Biochemist: The target is bS20, a protein of the small ribosomal subunit, from the Parcubacteria group. The binder is a nanobody.

Target sequence: MPITRSAKKALRQNLRRRAQNLSRKEAAKKTAKLYRKLVADNRLEEASKQLSLAYKALDKAAKTDVINKNKASRLKSRLAQLIAKSSRASS

Starting nanobody: EVQLVESGGGLVQPGGSLTLSCAASGFTVSSYYMAWYRQAPGKKRELVAFISRSGNKIYMDSVKGRFTISRDNAKNSVYLQMNSLRAEDTAVYYCAANHESTRSKSWGQGTLVTVSS

Computed backbone of the complex, before any changes:
């Protein structure tokens, strides 16, 4: 009836993997949230530095299969377009 | 008074290289957030790369490793070096300056890049 040593080891590895995946996902969300705030405040130099951090977090999440690579690419594209977007008053 | 003039577009074979130039007048390129965009027929204009006032560079995944944005303050110009060109890079390429204080953007007229497959 008891869980084998191999099964116990596999469970511990799965729990560690899940914790790492959650951390990577949350890091990507946090960096993107800070970036969007900086753009909304028109702090573009700071936003560009934060965008670089968001890219790194999304790339890491995609490389480790925490998010789909195509999803990461779309998110990165949307974030970058936000800083480049003209104001409604510009012509 | 503010003007951006793109040049360097043309027809190139897949795998080839091309350098786009953006000459600015009426402002100093190092004082603004400068970017390259492109628009393929029937598609929305999309960001390609940008360079911040401090020189921080960001590239879209579709061009990373193939394109390089740079700035020459002495010539008041921004460049896009395009290597390993592909058919999907065919588009009109635009230079843009983002004016932080007014939240406005200045655009060039565009330069056509055609990569024949």
């Amino acid at each position: 009836m008891p869980i084998t040593r191999s099964a116990k080891k596999a469970l511990r590895q799965n729990l560690r993997r899940r914790a790492q995946n959650l951390s990577r996902k949350e890091a990507a969300k946090k960096t993107a949230k800070l970036y969007r705030k900086l753009v909304a405040d028109n702090r573009l130099e700071e936003a560009s530095k934060q965008l670089s951090l968001a890219y790194k977090a999304l790339d890491k999440a995609a490389k480790t299969d925490v998010i789909n690579k195509n999803k990461a690419s779309r998110l990165k594209s949307r974030l970058a377009q936000l800083i480049a977007k003209s104001s409604r008053a510009s012509s | 008074e503010v003007q951006l003039v793109e040049s360097g577009g043309g027809l190139v074979q897949p795998g080839g290289s091309l350098t786009l130039s953006c000459a600015a007048s009426g402002f100093t390129v190092s004082s603004y957030y400068m970017a390259w965009y492109r628009q393929a027929p029937g598609k929305k204009r999309e960001l390609v790369a940008f360079i911040s006032r401090s020189g921080n560079k960001i590239y879209m995944d579709s061009v990373k490793g193939r394109f390089t944005i740079s700035r020459d303050n002495a010539k008041n110009s921004v460049y896009l070096q395009m290597n390993s060109l592909r058919a999907e890079d065919t588009a009109v390429y635009y230079c843009a300056a983002n004016h932080e204080s007014t939240r406005s953007k200045s655009w060039g007229q565009g330069t056509l890049v055609t990569v024949s497959s």

Where do they meet?

Structural biologist: On a mostly helical surface, around target residues 40 to 55 and 73 to 90. The structures and every change in binding are predictions, not measurements. Numbering runs sequentially along each chain, without an antibody scheme.

The nanobody's CDR2 loop lies along the target from E45 to Y55, while CDR3 reaches target N42 and L44. CDR1 touches target I83, and the framework covers target A80 and A84.

Biochemist: What happens with S52T in CDR2 and E100T in CDR3?

Structural biologist: Computed binding goes down. Binder S52 hydrogen-bonds to target E45, and binder E100 to the backbone of target L44 and E45. Threonine adds a branch at the first position and shortens the reach at the second. Either could hurt, but the variant has no reliable placement to inspect. The starting design remains our baseline, the best so far.

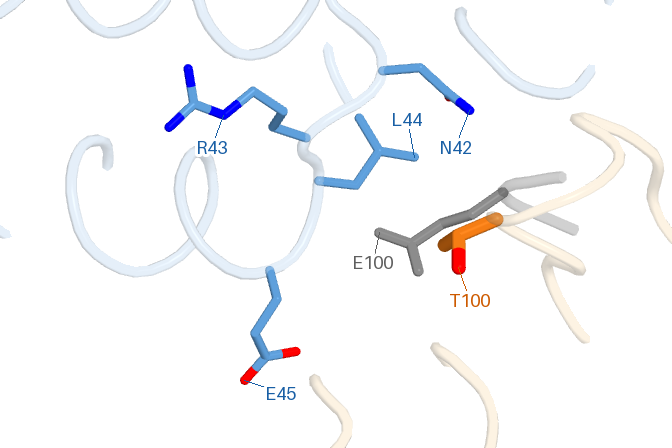
E100T, with the old side chain gray, the new one orange, and target N42, R43, L44 and E45 blue. Only one of the repeated predictions is pictured each time, with dashes for its possible hydrogen bonds; a bond that most other predictions lack is treated as absent in the text.

Biochemist: And S52Y with I58G, both in CDR2?

Structural biologist: Computed binding goes down here too. Binder I58 rests against target L51, S52 and Y55. Glycine removes that side chain, while tyrosine may crowd target E45. Both are inferences, since the new pose is uncertain.

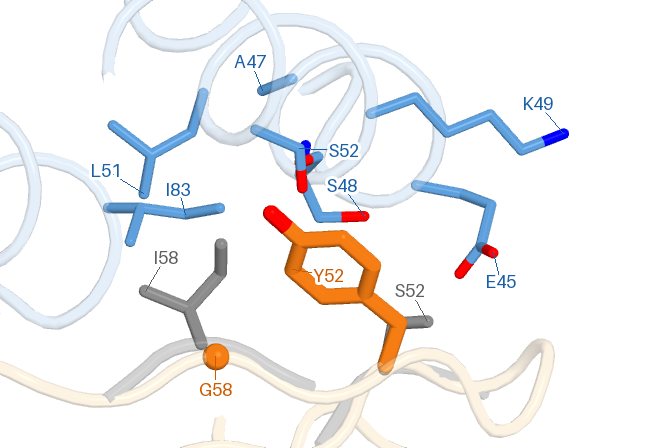
S52Y and I58G laid onto the earlier pose, near target E45, L51 and S52.

Biochemist: How about I58V with R103D in CDR3?

Structural biologist: The pair lowers computed binding. Binder R103 hydrogen-bonds to the backbone of target A40 and lies against target N42. Aspartate is shorter and oppositely charged, and valine offers less nonpolar surface than isoleucine. Without a dependable pose, their new contacts are unknown.

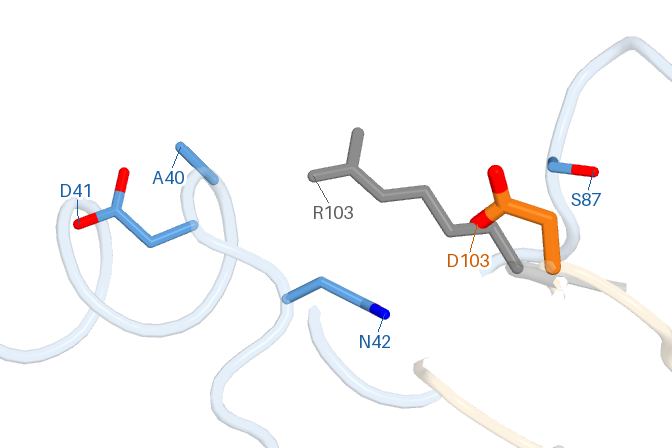
R103D laid onto the earlier pose, near target A40, D41 and N42.

Biochemist: What do N56I in CDR2 and S104T in CDR3 do?

Structural biologist: Computed binding goes up, and both enter the baseline. Binder N56 hydrogen-bonds to target S52 and the backbone of target S48; isoleucine instead nestles against target S48 and K49. Lysine's long carbon chain may make a good nonpolar partner.

Binder position 104 only grazes the target with either residue, but its neighbours R103 and K105 gain backbone hydrogen bonds with target R88. Binder K64 also gains a salt bridge to target D59. Neither substitution can be credited alone.

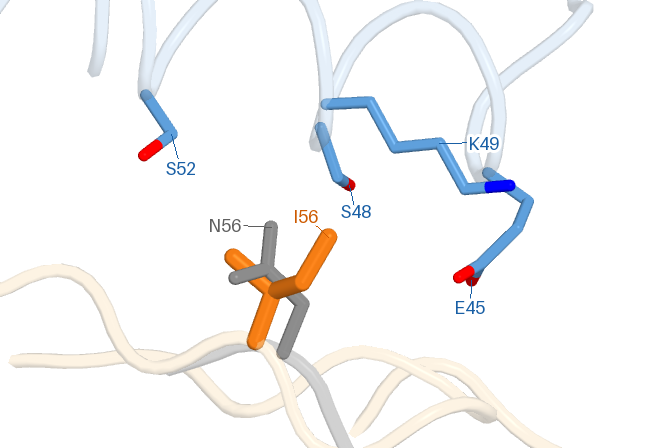
N56I beside target S48, K49 and S52.

Biochemist: From that baseline, what about F50N and S54R in CDR2?

Structural biologist: Computed binding goes down, with no trustworthy pose. Binder F50 covers target L51 and I83, a hydrophobic patch that probably suits asparagine poorly. Arginine also removes the hydroxyl through which binder S54 bonds to target E45.

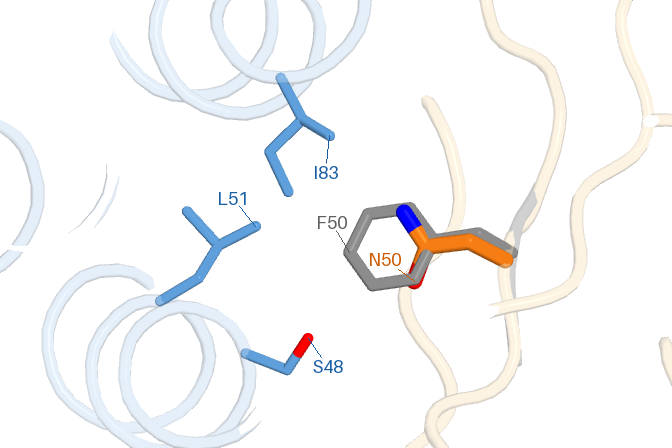
F50N beside target S48, L51 and I83.

Biochemist: And S54Y with R103H?

Structural biologist: There is a large drop in computed binding. Rings replace both the serine bonded to target E45 and the flexible arginine lying against target N42. They may fit poorly, but the variant's placement is too uncertain to say.

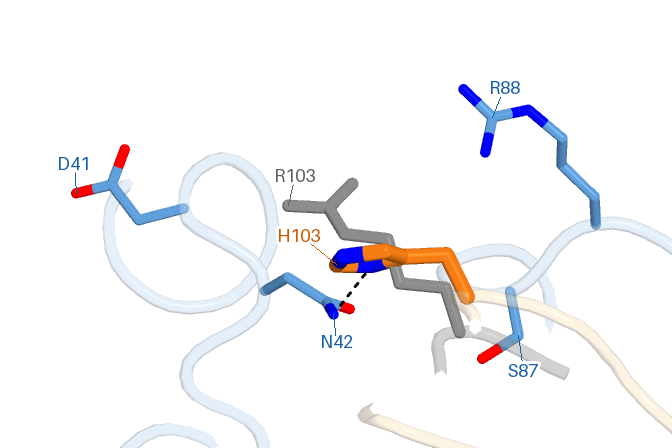
R103H near target D41, N42 and R88.

Biochemist: What comes of F50L with S52H?

Structural biologist: Computed binding goes down sharply, and no clear pose emerges. Leucine stays hydrophobic but may not cover target L51 and I83 as the broad ring does. Histidine may be too large to copy serine's bond to target E45.

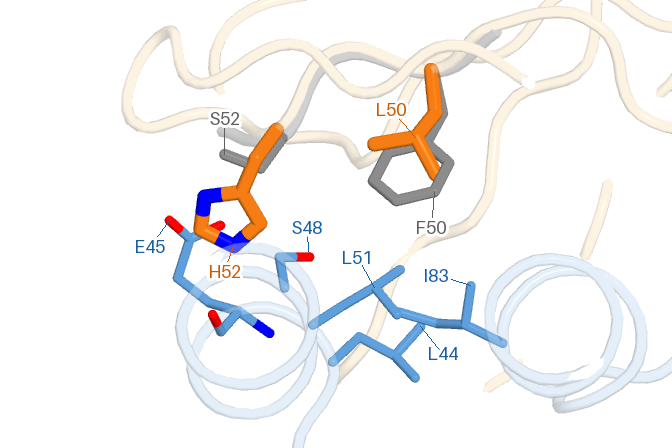
F50L and S52H laid onto the earlier pose, near target E45, L51 and I83.

Biochemist: How does Y33R in CDR1 fare alongside S52R?

Structural biologist: Computed binding falls a long way. Binder Y33 sits against target L44 and I83, probably an awkward place for a charge. Arginine at binder position 52 could complement target E45, but only if it has room. The model cannot place this variant reliably.

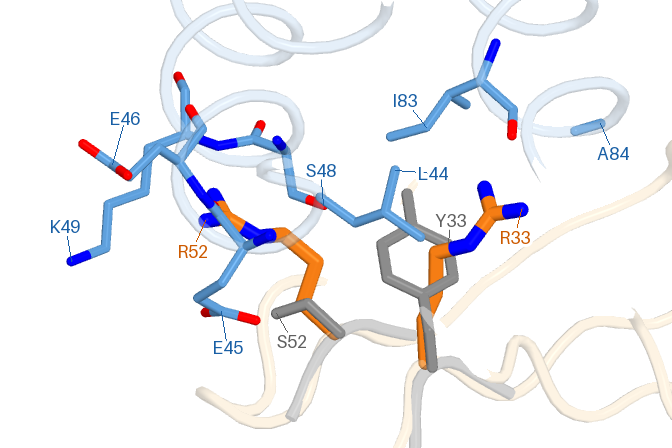
Y33R and S52R laid onto the earlier pose, near target L44, E45 and I83.

Biochemist: And I56E with R103T?

Structural biologist: Computed binding goes down steeply. Glutamate might pair with target K49, but replaces the isoleucine already resting there, and threonine may not reach target N42 as arginine does. The new pose is unresolved, so this remains conjecture.

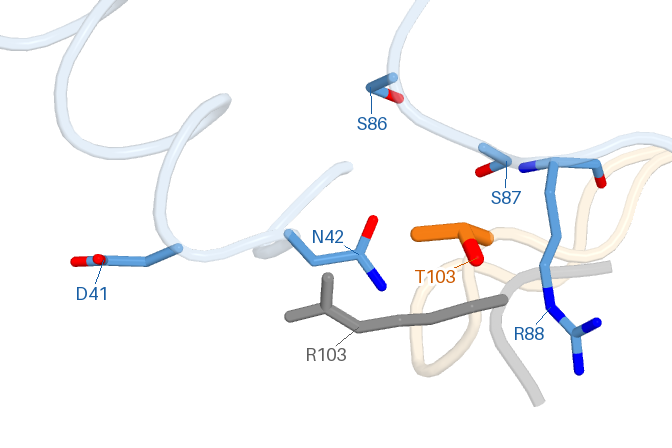
R103T laid onto the earlier pose, near target N42 and R88.

Biochemist: What about E100L and K105Y, both in CDR3?

Structural biologist: Computed binding goes down. Leucine touches target L44 and I83, but glutamate's hydrogen bonds disappear. Tyrosine leans on target A84 and R88, without the bonds binder K105 makes to the backbone of target A84, R88 and S90. Binder S52 and R53 also lose their bonds to target E45, although binder Y33 gains some there. The added packing apparently fails to repay the disrupted network.

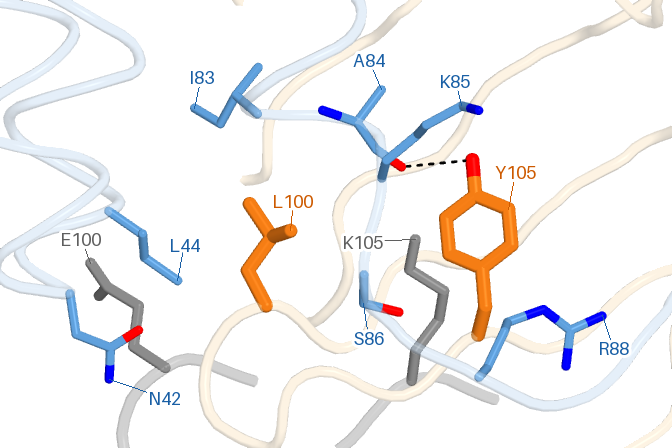
E100L and K105Y among target L44, I83, A84 and R88.

Biochemist: What happens with Y33L and S54K?

Structural biologist: Computed binding goes up greatly, making this the baseline. Leucine keeps tyrosine's contact with target I83, though not with L44. Lysine retains the backbone hydrogen bond to target E45 and packs against that residue in place of serine's side-chain bond. Binder K105 adds a backbone hydrogen bond to target S90.

A compact hydrophobe and a positive charge near glutamate are both plausible benefits, but no new salt bridge appears, and the contacts do not fully explain so large a gain.

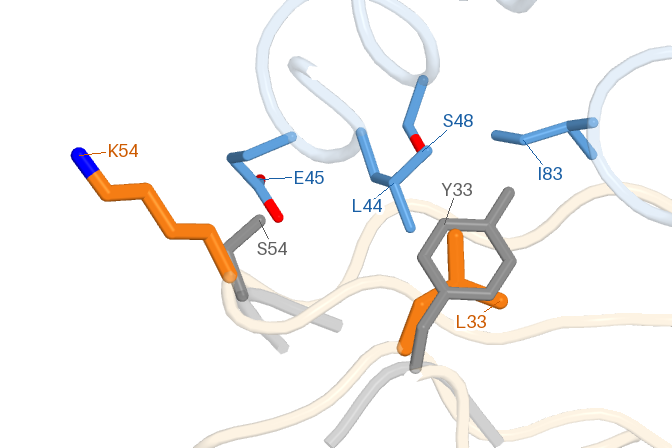
Y33L and S54K near target L44, E45 and I83.

Biochemist: How about I56L with E100A?

Structural biologist: Computed binding goes down markedly. Alanine keeps the backbone bond to target N42 and still touches target L44, but loses glutamate's bond to the L44 backbone and its contact with target R43. Leucine keeps target S48 while trading K49 for the target's S52. Either the missing carboxylate or the altered branching could be responsible.

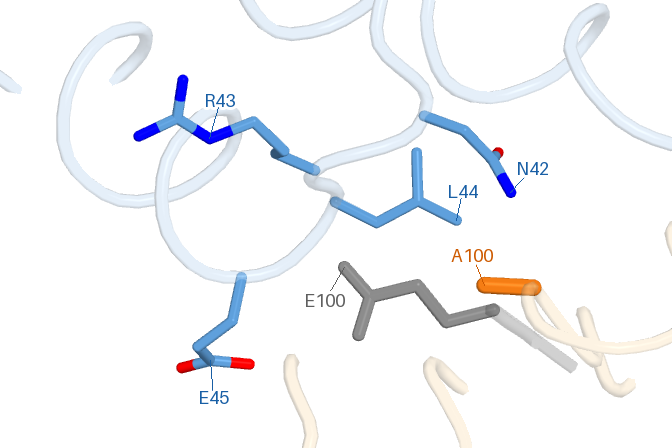
E100A beside target N42, R43 and L44.

Biochemist: And I58Y with E100I?

Structural biologist: The loss in computed binding is large, and the pose is uncertain. Isoleucine's side chain cannot accept a hydrogen bond from the target L44 backbone as glutamate's does. Tyrosine may also be too bulky against target L51, S52 and Y55.

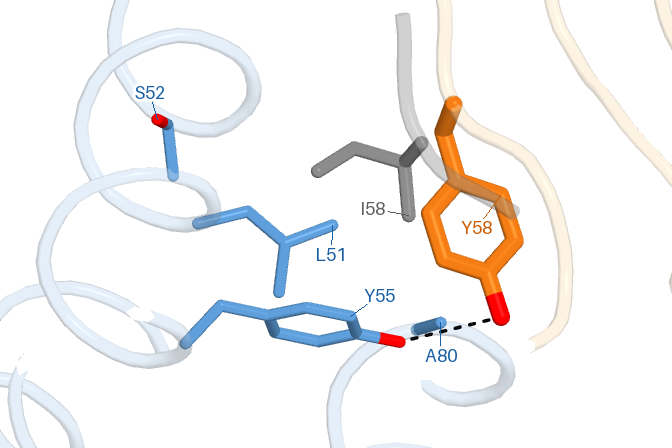
I58Y beside target L51, S52 and Y55.

Biochemist: What do Y59I in CDR2 and T104N do?

Structural biologist: Computed binding holds about level, and the baseline stays. Either residue at binder position 59 merely brushes target Y55. Asparagine gives up threonine's contact with target S90 and skims R88, while binder K64 comes near the like-charged target K76. Both substituted positions seem peripheral.

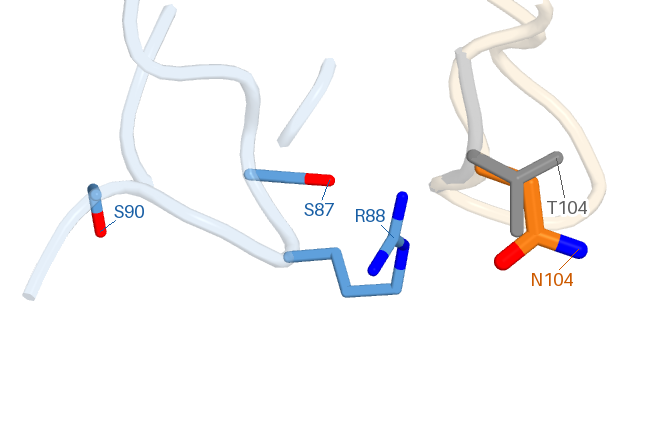
T104N near target S87, R88 and S90.

Biochemist: And R53S in CDR2 with R103P?

Structural biologist: Computed binding goes down. Serine keeps the backbone bond to target E45 and replaces arginine's packing there with a hydrogen bond. Proline, which has no backbone NH, loses the contact with target N42 and the backbone pairing with target R88. Binder K105 loses its pairing with R88 too. That may outweigh new bonds from binder N98 to target S87 and binder E100 to target E45.

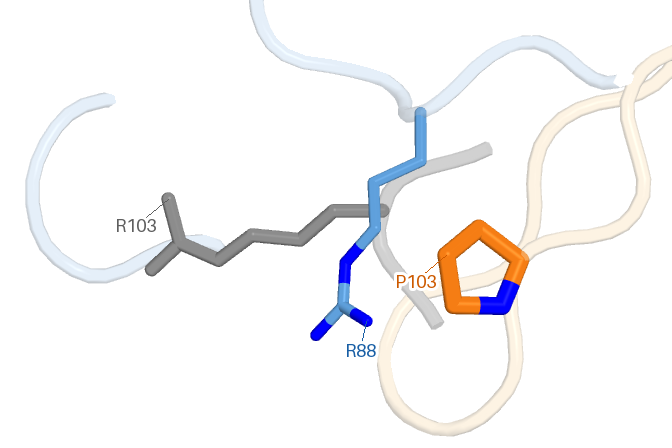
R103P near target R88, with the old binder laid onto the new pose.

Biochemist: What about N98F and S101G in CDR3?

Structural biologist: Computed binding goes up, and both join the baseline. Binder N98 hardly reaches target L44 and S87, whereas phenylalanine settles against target A84. Binder position 101 has no consistent target contact before or after.

Elsewhere, binder L33 gains contact with target L44, binder L47 bonds to target Q81, and binder E100 to the target E45 backbone. Target A84 loses its packing with binder Y37 and its bond to binder K105. The ring may fill this space better, or glycine may let the loop adjust.

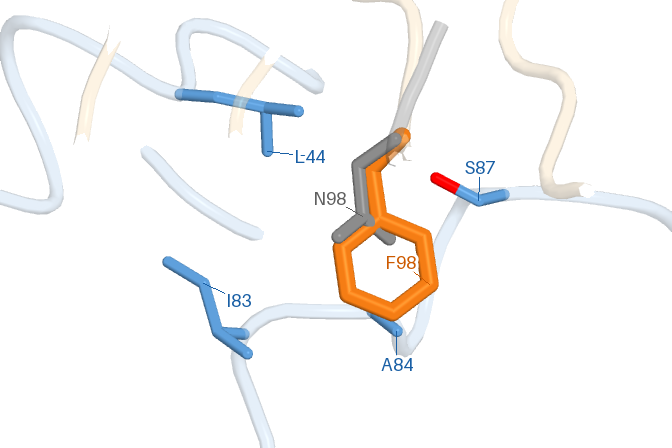
N98F among target L44, I83, A84 and S87.

Biochemist: How do E100Y and R103Y fare?

Structural biologist: Computed binding goes far down. Binder Y103 keeps arginine's bonds to target D41 and R88 and adds packing. Binder Y100 lies against target L44 and E45 and bonds to E45, but loses glutamate's bonds to their backbone and to target N42. That loss is a plausible cause, although binder S106 also loses a bond to target S90.

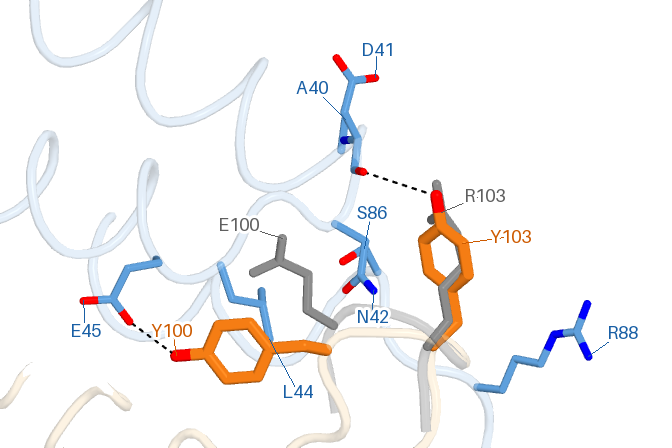
E100Y and R103Y near target D41, N42, L44, E45 and R88.

Biochemist: And S52D with I56F?

Structural biologist: Computed binding drops heavily. Aspartate gains a salt bridge to target K49, but replaces serine's hydrogen bond to target E45 with a close approach of negative charges. Phenylalanine keeps target K49 and shifts from target S48 to S52. Repulsion or ring bulk may outweigh the gains, which include a salt bridge from binder R53 to target E45.

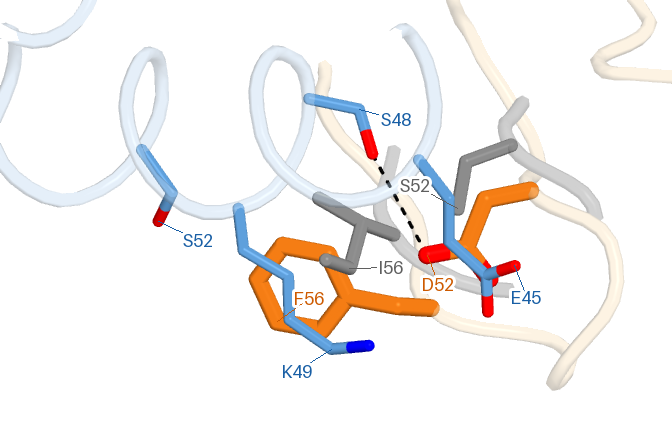
S52D and I56F beside target E45, S48, K49 and S52.

Biochemist: What happens with F50I and S52M?

Structural biologist: Computed binding goes down a great deal, with no reliable pose. Isoleucine probably cannot span target S48, L51 and I83 as phenylalanine does, and methionine has no hydroxyl for target E45.

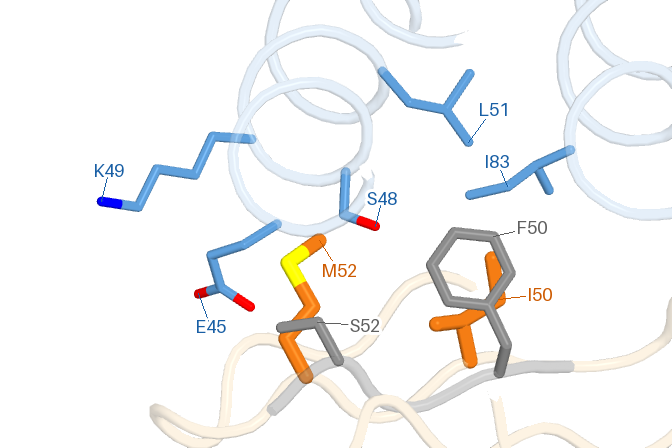
F50I and S52M near target E45, S48, L51 and I83.

Biochemist: Which design comes out best overall?

Structural biologist: The one carrying Y33L, S54K, N56I, N98F, S101G and S104T. Its computed binding is far above the start's, and its interface is predicted with confidence.

Final nanobody: EVQLVESGGGLVQPGGSLTLSCAASGFTVSSYLMAWYRQAPGKKRELVAFISRKGIKIYMDSVKGRFTISRDNAKNSVYLQMNSLRAEDTAVYYCAAFHEGTRTKSWGQGTLVTVSS

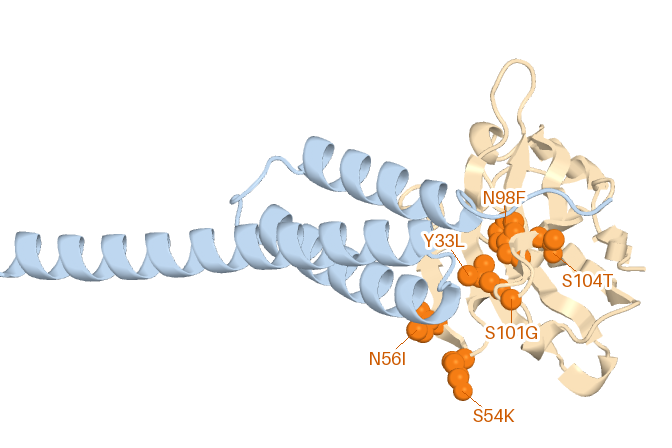
The final complex, with the target pale blue, the binder pale orange, and side chains that differ from the start as orange spheres.

Biochemist: So what does this target want from a binder?

Structural biologist: The predictions favor fitted nonpolar side chains over the helices: binder L33 on target L44 and I83, binder F50 on target L51 and I83, binder I56 on target S48 and K49, binder I58 on target L51 and Y55, and binder F98 on target A84.

They also favor specific polar contacts. Target E45 takes a small hydroxyl from binder S52 and backbone bonds from binder R53 and K54. Binder E100 offers a carboxylate to the backbone of target L44 and E45, while binder R103 and K105 pair with the backbone around target R88.

They argue against enlarging or charging binder S52, replacing binder F50, I58 or E100, and disturbing that CDR3 pairing. Because the substitutions come in pairs, each single-position preference is an inference, but added packing generally looks most useful where these hydrogen bonds survive.